# Designing a minibinder for a TetR family regulator

The target is a TetR family transcriptional regulator from Pseudomonadota.

Target sequence: MVEAGTQVLGQRGWARFTTNEVAEMAGVSIGSLYQYFPNKLSLIEALRRRHFDDVLGVLQAASEDARPLEECVDSLVQGMLAVHGSRPALHRALLEEAPRSEETRSAHDAFDARYLQHYKTIVSTHRKRRGSKRDDIAAQVISAAMEGVVHHAALNGLLDSPELKRELVSLVCAYVRAPGEPPARRARA

Starting binder: SDPSRERFPWADEFTAEELAEIAEFLLEILREDRRDNGSDSEEDEELLLAVLILLEAAEELEEEERQ

Predicted starting complex, target first:
Amino acid sequence: MVEAGTQVLGQRGWARFTTNEVAEMAGVSIGSLYQYFPNKLSLIEALRRRHFDDVLGVLQAASEDARPLEECVDSLVQGMLAVHGSRPALHRALLEEAPRSEETRSAHDAFDARYLQHYKTIVSTHRKRRGSKRDDIAAQVISAAMEGVVHHAALNGLLDSPELKRELVSLVCAYVRAPGEPPARRARA
Amino acid sequence: SDPSRERFPWADEFTAEELAEIAEFLLEILREDRRDNGSDSEEDEELLLAVLILLEAAEELEEEERQ
């Protein structure tokens, strides 16, 4: 049933079927479907959760990437732009619907922590340091910059811009390569 | 011939383009679930129906805009 339905959706033939006909063929109660998504907020939260999982997948792949910095960042930026660019109207709608509940805010905070851990791994790996407080802050800076640039690109139709991609890759690479000045290494001997 | 339309009560809060993209996103979720699990669950069938309802609503709104 589901396989046949996905084939029909791949063609513009679904307009020839009523929702009642499809529900009968699938043996699915339409009433139970409305309980899954009773209002706009419940749909937005489900879509946002999946979007966060997609972004996390891009970050996880980048944090496990053993290639040199430039290739890693290029793939990271490409993945981030792709996740946000394939459905620009959807992502605009998700950005416009801010979290409105404590449960939603708590889930968002948990995702932020997972995001930051992957960014920290990317920074630490390419700066050849581990556990640095400087790397904690660097992860926050890169995360905020990435989110800000991608958000701006989404609102201004720039998600497909090769120039934007190139500049964002350059920004992140330059930042990672310019490690903060190490603690004073004055000779105290 | 059914006089009632099958639409989510919130569908009018979105544009036709938004509804179509929501439907495509849900369809991709459905395709990934089938690849990973190979199951034909009730949840998969409900998701497929949601996709069809959203696409129908998007097409109807798009036709109204052309007039």

All structures and binding outcomes here are computed predictions, not measurements.

## 1. P3->E

Binder P3, in the first helix, has no steady contact with the target. On the prediction, I'd call P3->E neutral for binding, and the starting design remains the parent sequence. The glutamate only grazes target N20, so this position probably lies too far out to matter much.

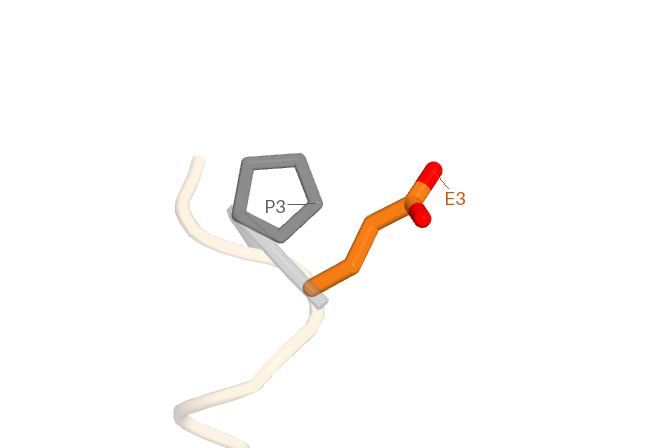
P3->E, with the old binder laid onto the new pose, the old side chain gray and the new one orange; target residues, blue in close-ups, are too distant to be drawn. Dashes in these pictures mark polar contacts in a single prediction; a bond that most other predictions lack is treated as absent in the text.

## 2. F25->Y

Binder F25, in the second helix, packs against target L47, R50, R87 and L90. In the F25->Y variant, predicted recognition is poorer than in the parent sequence, which stays. No reliable pose emerges. A buried hydroxyl needs a hydrogen-bond partner, and it may not find one in this version of the binder.

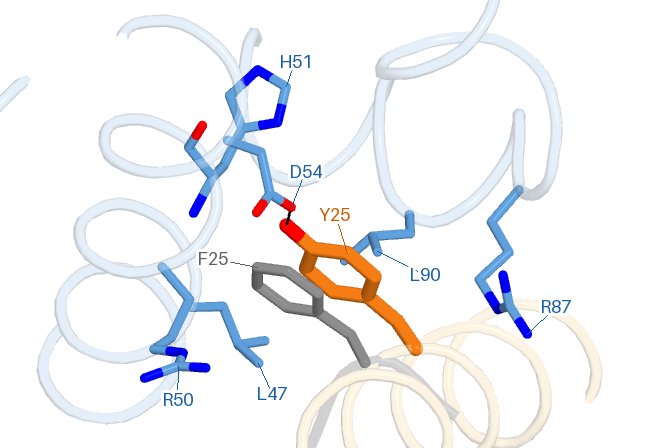
F25->Y with target L47, R50, H51, D54, R87 and L90.

## 3. E18->H, E21->Y, L49->S

Binder E18 rests on target A89, while E21 packs on R87 and A89 and hydrogen-bonds to the backbone of A89 and L90. Binder L49, in the third helix, covers target V22, A23, V28 and L33.

The predicted outcome for engagement is a loss, so the changes are dropped. The pose is uncertain. Losing backbone hydrogen bonds or putting serine on a nonpolar patch could each be costly.

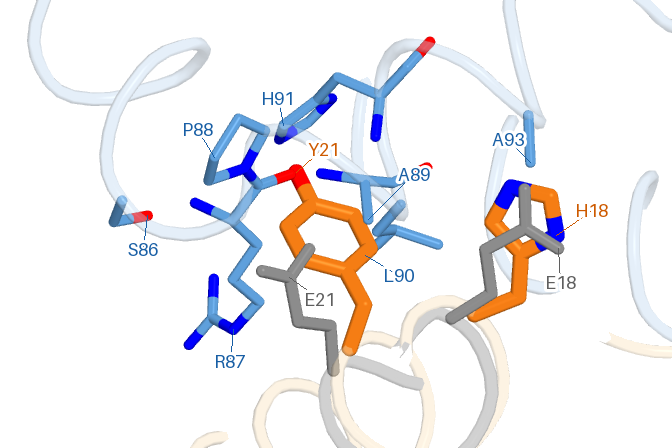
E21->Y and E18->H, laid onto the earlier design's pose, with target R87, A89, L90 and A93.

## 4. F25->M, I29->D, A50->I

Binder F25 lies against target L47, R50, R87 and L90, I29 leans on target R50, and A50 just reaches target L33. Following these changes, the target is expected to be bound worse than by the parent sequence, which is kept. The model cannot place the variant confidently. Removing both a ring and a branched side chain may weaken packing around target R50.

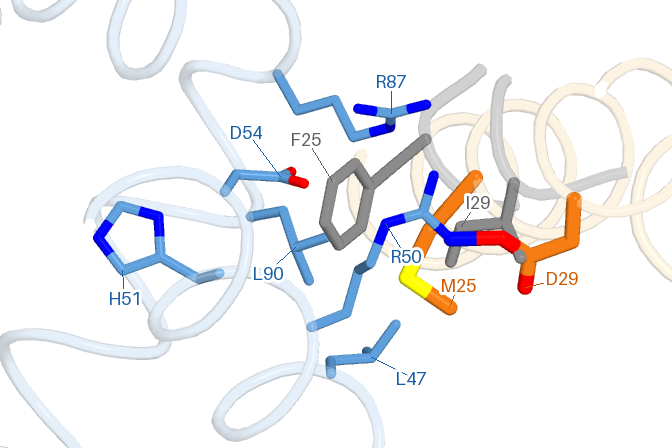
F25->M and I29->D with target L47, R50, R87 and L90.

## 5. E28->L

Binder E28, in the second helix, forms a salt bridge with target R87. I'd call E28->L neutral for predicted binding, and it is not adopted. Leucine hardly reaches the arginine, while binder E18 picks up target A93. The salt bridge appears dispensable, as solvent-exposed ones often are.

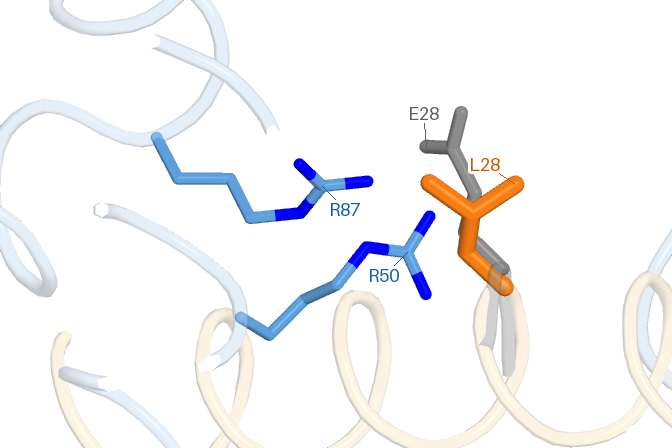
E28->L with target R50 and R87.

## 6. F14->Y

Binder F14, in the loop after the first helix, packs on target K40, L43 and I44. In the F14->Y variant, computed recognition falls below that of the parent sequence, which stands. There is no dependable pose, but a hydroxyl may be unwelcome beside these largely nonpolar side chains.

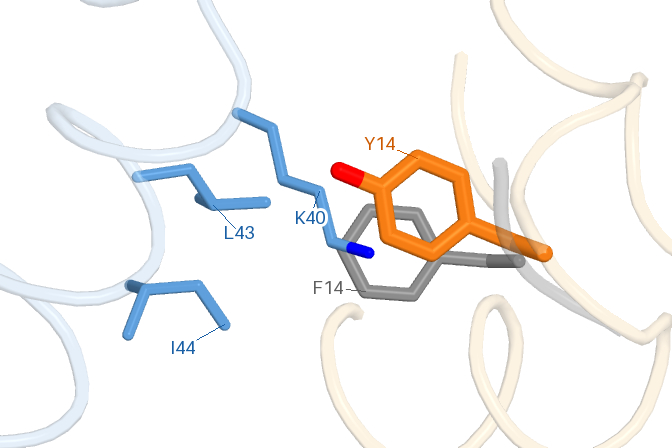
F14->Y, laid onto the earlier design's pose, with target K40, L43 and I44.

## 7. S4->Y, E46->L, A50->M

Binder S4 has no steady contact. In the third helix, E46 lies on target V28 and Y36, and A50 brushes target L33. The predicted outcome for engagement is a large improvement, and this variant becomes the parent sequence.

Binder L46 now packs on target V28, S32, L33 and Y36, and M50 on L33 and F37. Binder Y4 makes no lasting contact, and the first helix loses its hydrogen bonds to target Y34. The likely gain comes from covering a hydrophobic patch with nonpolar side chains in place of a charge and a short methyl group, though no change is tested alone.

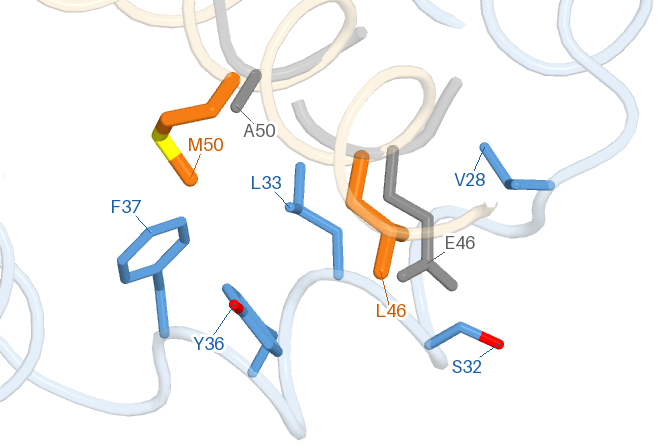
E46->L and A50->M with target V28, S32, L33, Y36 and F37.

## 8. P3->T, R7->V, E56->M

Binder P3 is clear of the target, R7 packs on target I30 and Y34, and E56 on target W14. Following these changes, the target is predicted to be bound worse, so the parent sequence stays.

Binder T3 grazes target T19, V7 meets T19 and I30, and M56 spreads over W14, T19 and V22. However, binder R7 and F8 no longer supply packing on target Y34, and binder E43 loses its hydrogen bond to target Y36. These losses may outweigh the added nonpolar contact.

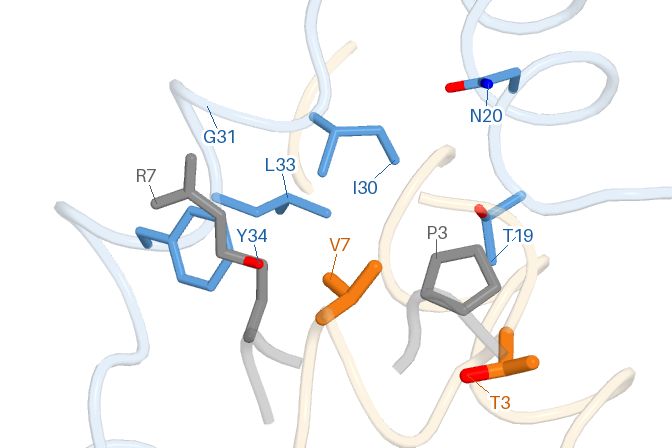
R7->V and P3->T with target T19, I30 and Y34.

## 9. E24->P, D40->E, V51->M

Binder E24 and V51 only skim target R87 and L9, respectively. Binder D40, in a loop, packs on target V2 and hydrogen-bonds to its backbone. I'd call this variant a heavy loser for predicted binding, and it is discarded. No trustworthy pose results. One suspect is the proline, which lacks a backbone NH and could distort the middle of the second helix.

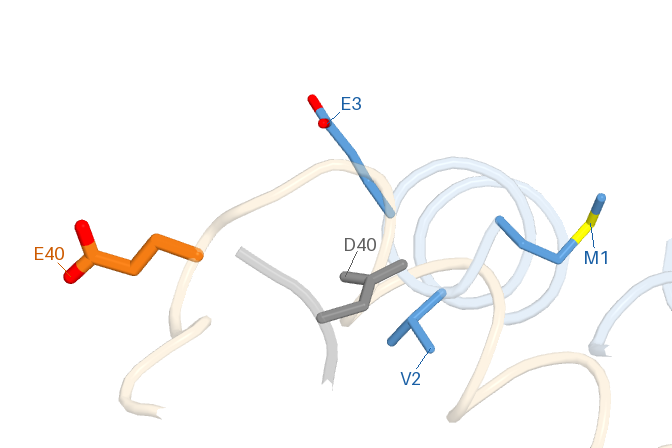
D40->E, laid onto the earlier design's pose, with target M1, V2 and E3.

## 10. W10->R, F25->I, I53->A

Binder W10, in the first loop, hydrogen-bonds to the backbone of target F37 and P38 and packs along F37 through K40 and on L43. Binder F25 sits against target L47, R50, R87 and L90, and I53 on target T19.

In this variant, predicted recognition is far poorer than in the parent sequence, which is retained. The pose is unresolved. Giving up both aromatic rings probably removes too much packing, and arginine brings a positive charge toward target K40.

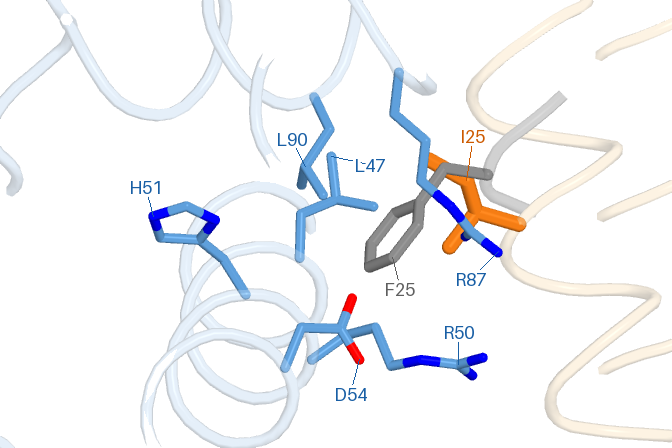
F25->I with target L47, R50, R87 and L90.

## 11. P3->V, F14->L, E43->L

Binder P3 has no steady partner, F14 covers target K40, L43 and I44, and E43, in the third helix, packs on and hydrogen-bonds to target Y36. The computed outcome for engagement is a large loss, and nothing is carried forward.

Binder L14 keeps only target K40, while V3 and L43 hold no steady contact. Leucine plausibly lacks the ring's reach at position 14, and it cannot replace the hydrogen bond at position 43.

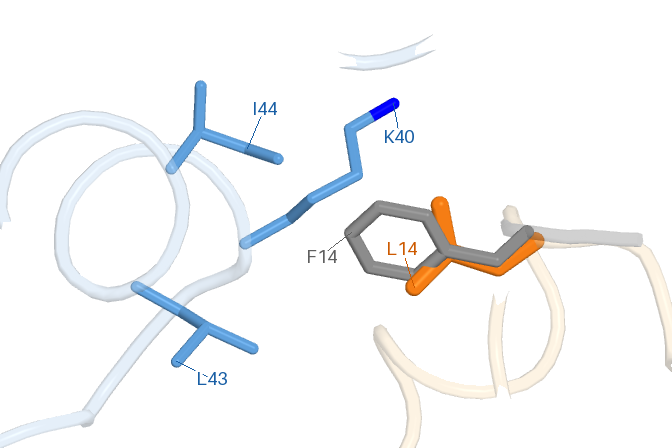
F14->L with target K40, L43 and I44.

## 12. E18->M, L30->F, D44->Q

Binder E18 packs on target A89 and A93, near the like charge of target E96. Binder L30 touches target T6, and D44 target V2. Following these changes, the target is expected to be bound far worse than by the parent sequence, which stays.

Binder M18 keeps both alanine contacts, but F30 and Q44 disengage, and the salt bridge from binder R34 to target E3 disappears. A looser hold on the target's N-terminal end may outweigh any relief of charge repulsion.

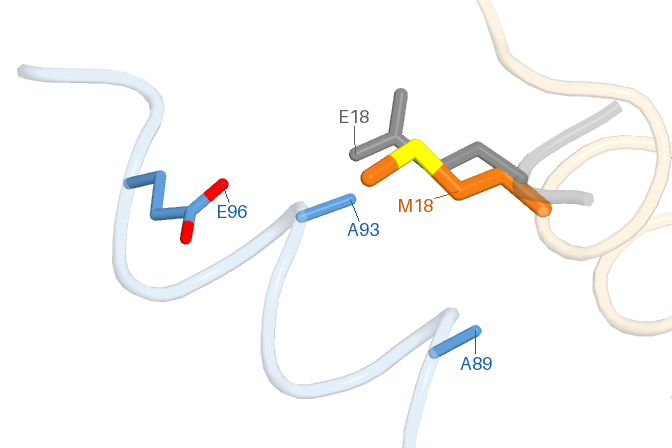
E18->M with target A89, A93 and E96.

## 13. E13->A

Binder E13, in the first loop, packs on target K40 and forms a salt bridge with it. I'd call E13->A a severe loser for predicted binding, and it is rejected. The model finds no convincing pose. Alanine gives up both charge and reach, so this lone change suggests that the pairing with the lysine matters.

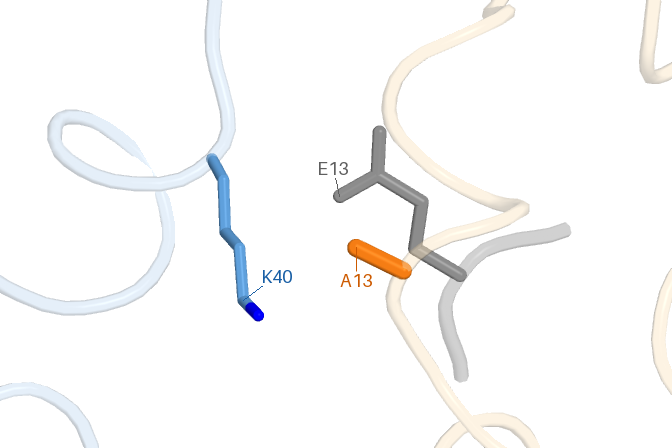
E13->A with target K40.

## 14. L52->P

Binder L52, in the third helix, packs on target L9, W14 and V22. In the L52->P variant, predicted recognition is improved, and it becomes the parent sequence.

Proline keeps target W14 and V22. Binder L27 shifts from target T6 to W14, and binder E43 gains salt bridges with target R49 and R50, while the bridge to target E3 is lost. Proline usually disrupts helices, so the benefit may come indirectly, from a reseating of the binder.

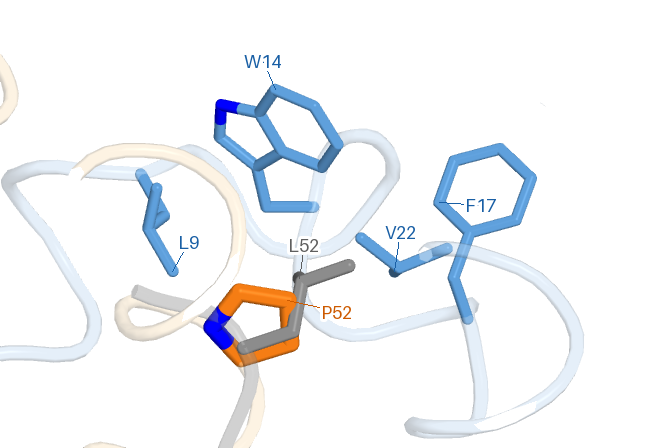
L52->P with target L9, W14, F17 and V22.

## 15. E13->Q

Binder E13 now packs on target K40 and shares a backbone hydrogen bond with it. The predicted outcome of E13->Q for engagement is a large loss, so glutamate stays. The pose is again uncertain. Glutamine keeps the size but removes the charge, which points to charge as the important feature, even though the parent's model shows no salt bridge here.

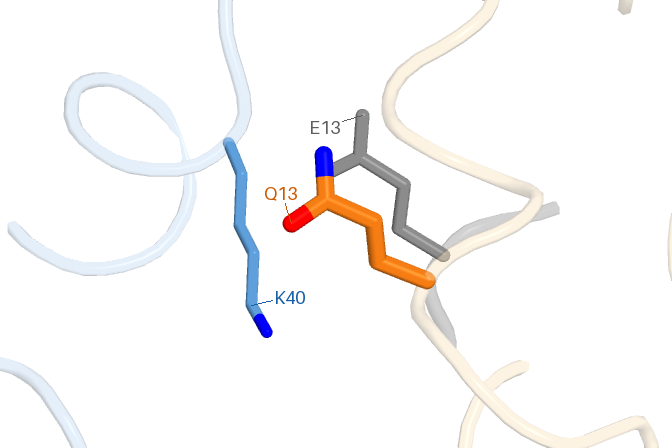
E13->Q with target K40.

## 16. L48->A

Binder L48, in the third helix, has no steady contact in the parent sequence. Following L48->A, the target is expected to be bound about as well as before, and the change is not kept. Alanine touches target V2, and small contacts come and go elsewhere. Bulk seems unnecessary here.

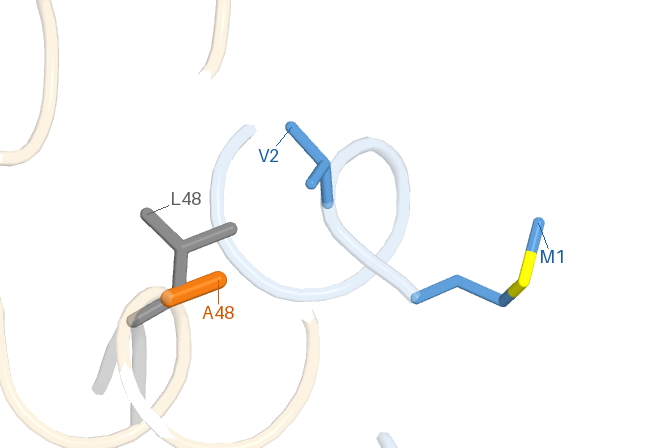
L48->A with target M1 and V2.

## 17. W10->Y, F25->Y, E45->K

Binder W10 lies along target F37 through K40 and L43, hydrogen-bonding to the loop's backbone. Binder F25 packs on target L47, R50, H51, R87 and L90, and E45 has no steady contact. I'd call this variant a winner for predicted binding, and all its changes are kept.

Binder Y10 preserves most of the packing and the hydrogen bond to target F37, and K45 rests on target A26 and V28. Binder Y25 hydrogen-bonds to target D54 and the backbone of H51. F25->Y alone lowered predicted binding in variant 2, so the intervening changes may have brought these partners within reach, or the other changes here may carry the gain.

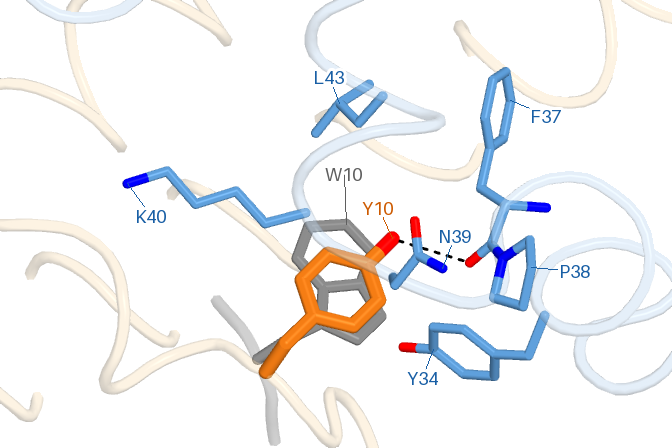
W10->Y with target F37, P38, N39, K40 and L43.

## The resulting design

Variant 17 is the best overall, with a confidently modelled interface and far better predicted binding than the start. It carries S4->Y, W10->Y, F25->Y, E45->K, E46->L, A50->M and L52->P.

Final binder: SDPYRERFPYADEFTAEELAEIAEYLLEILREDRRDNGSDSEEDKLLLLMVPILLEAAEELEEEERQ

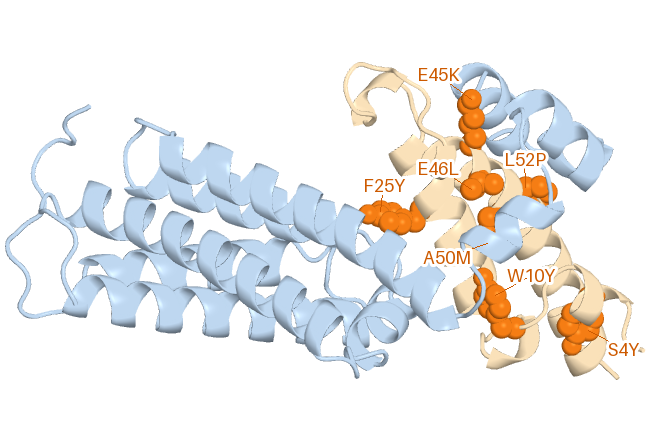
The final complex, with the target pale blue, the binder pale orange and side chains that differ from the start as orange spheres.

## What this target wants

The predictions favor nonpolar side chains at binder positions 46, 49 and 50, covering the patch formed by target V22, V28, L33, Y36 and F37. Nearby, they prefer proline to leucine at binder 52. In the binder's first loop, they favor an aromatic ring at 10 along the target's F37 loop, with glutamate at 13 and phenylalanine at 14 beside target K40.

Binder 25 suits an aromatic ring against target L47, R50, R87 and L90, with tyrosine favored only in the later sequence. Glutamates at binder 21 and 43 supply hydrogen bonds and, at 43, salt bridges, though neither is tested alone. Binder positions 3, 28 and 48 each tolerate a substitution.

The predictions argue most directly against removing the charge at binder 13 or adding a hydroxyl at 14. Less certainly, because these changes come in groups, they disfavor nonaromatic residues at 10, 14 and 25, serine at 49 and proline at 24.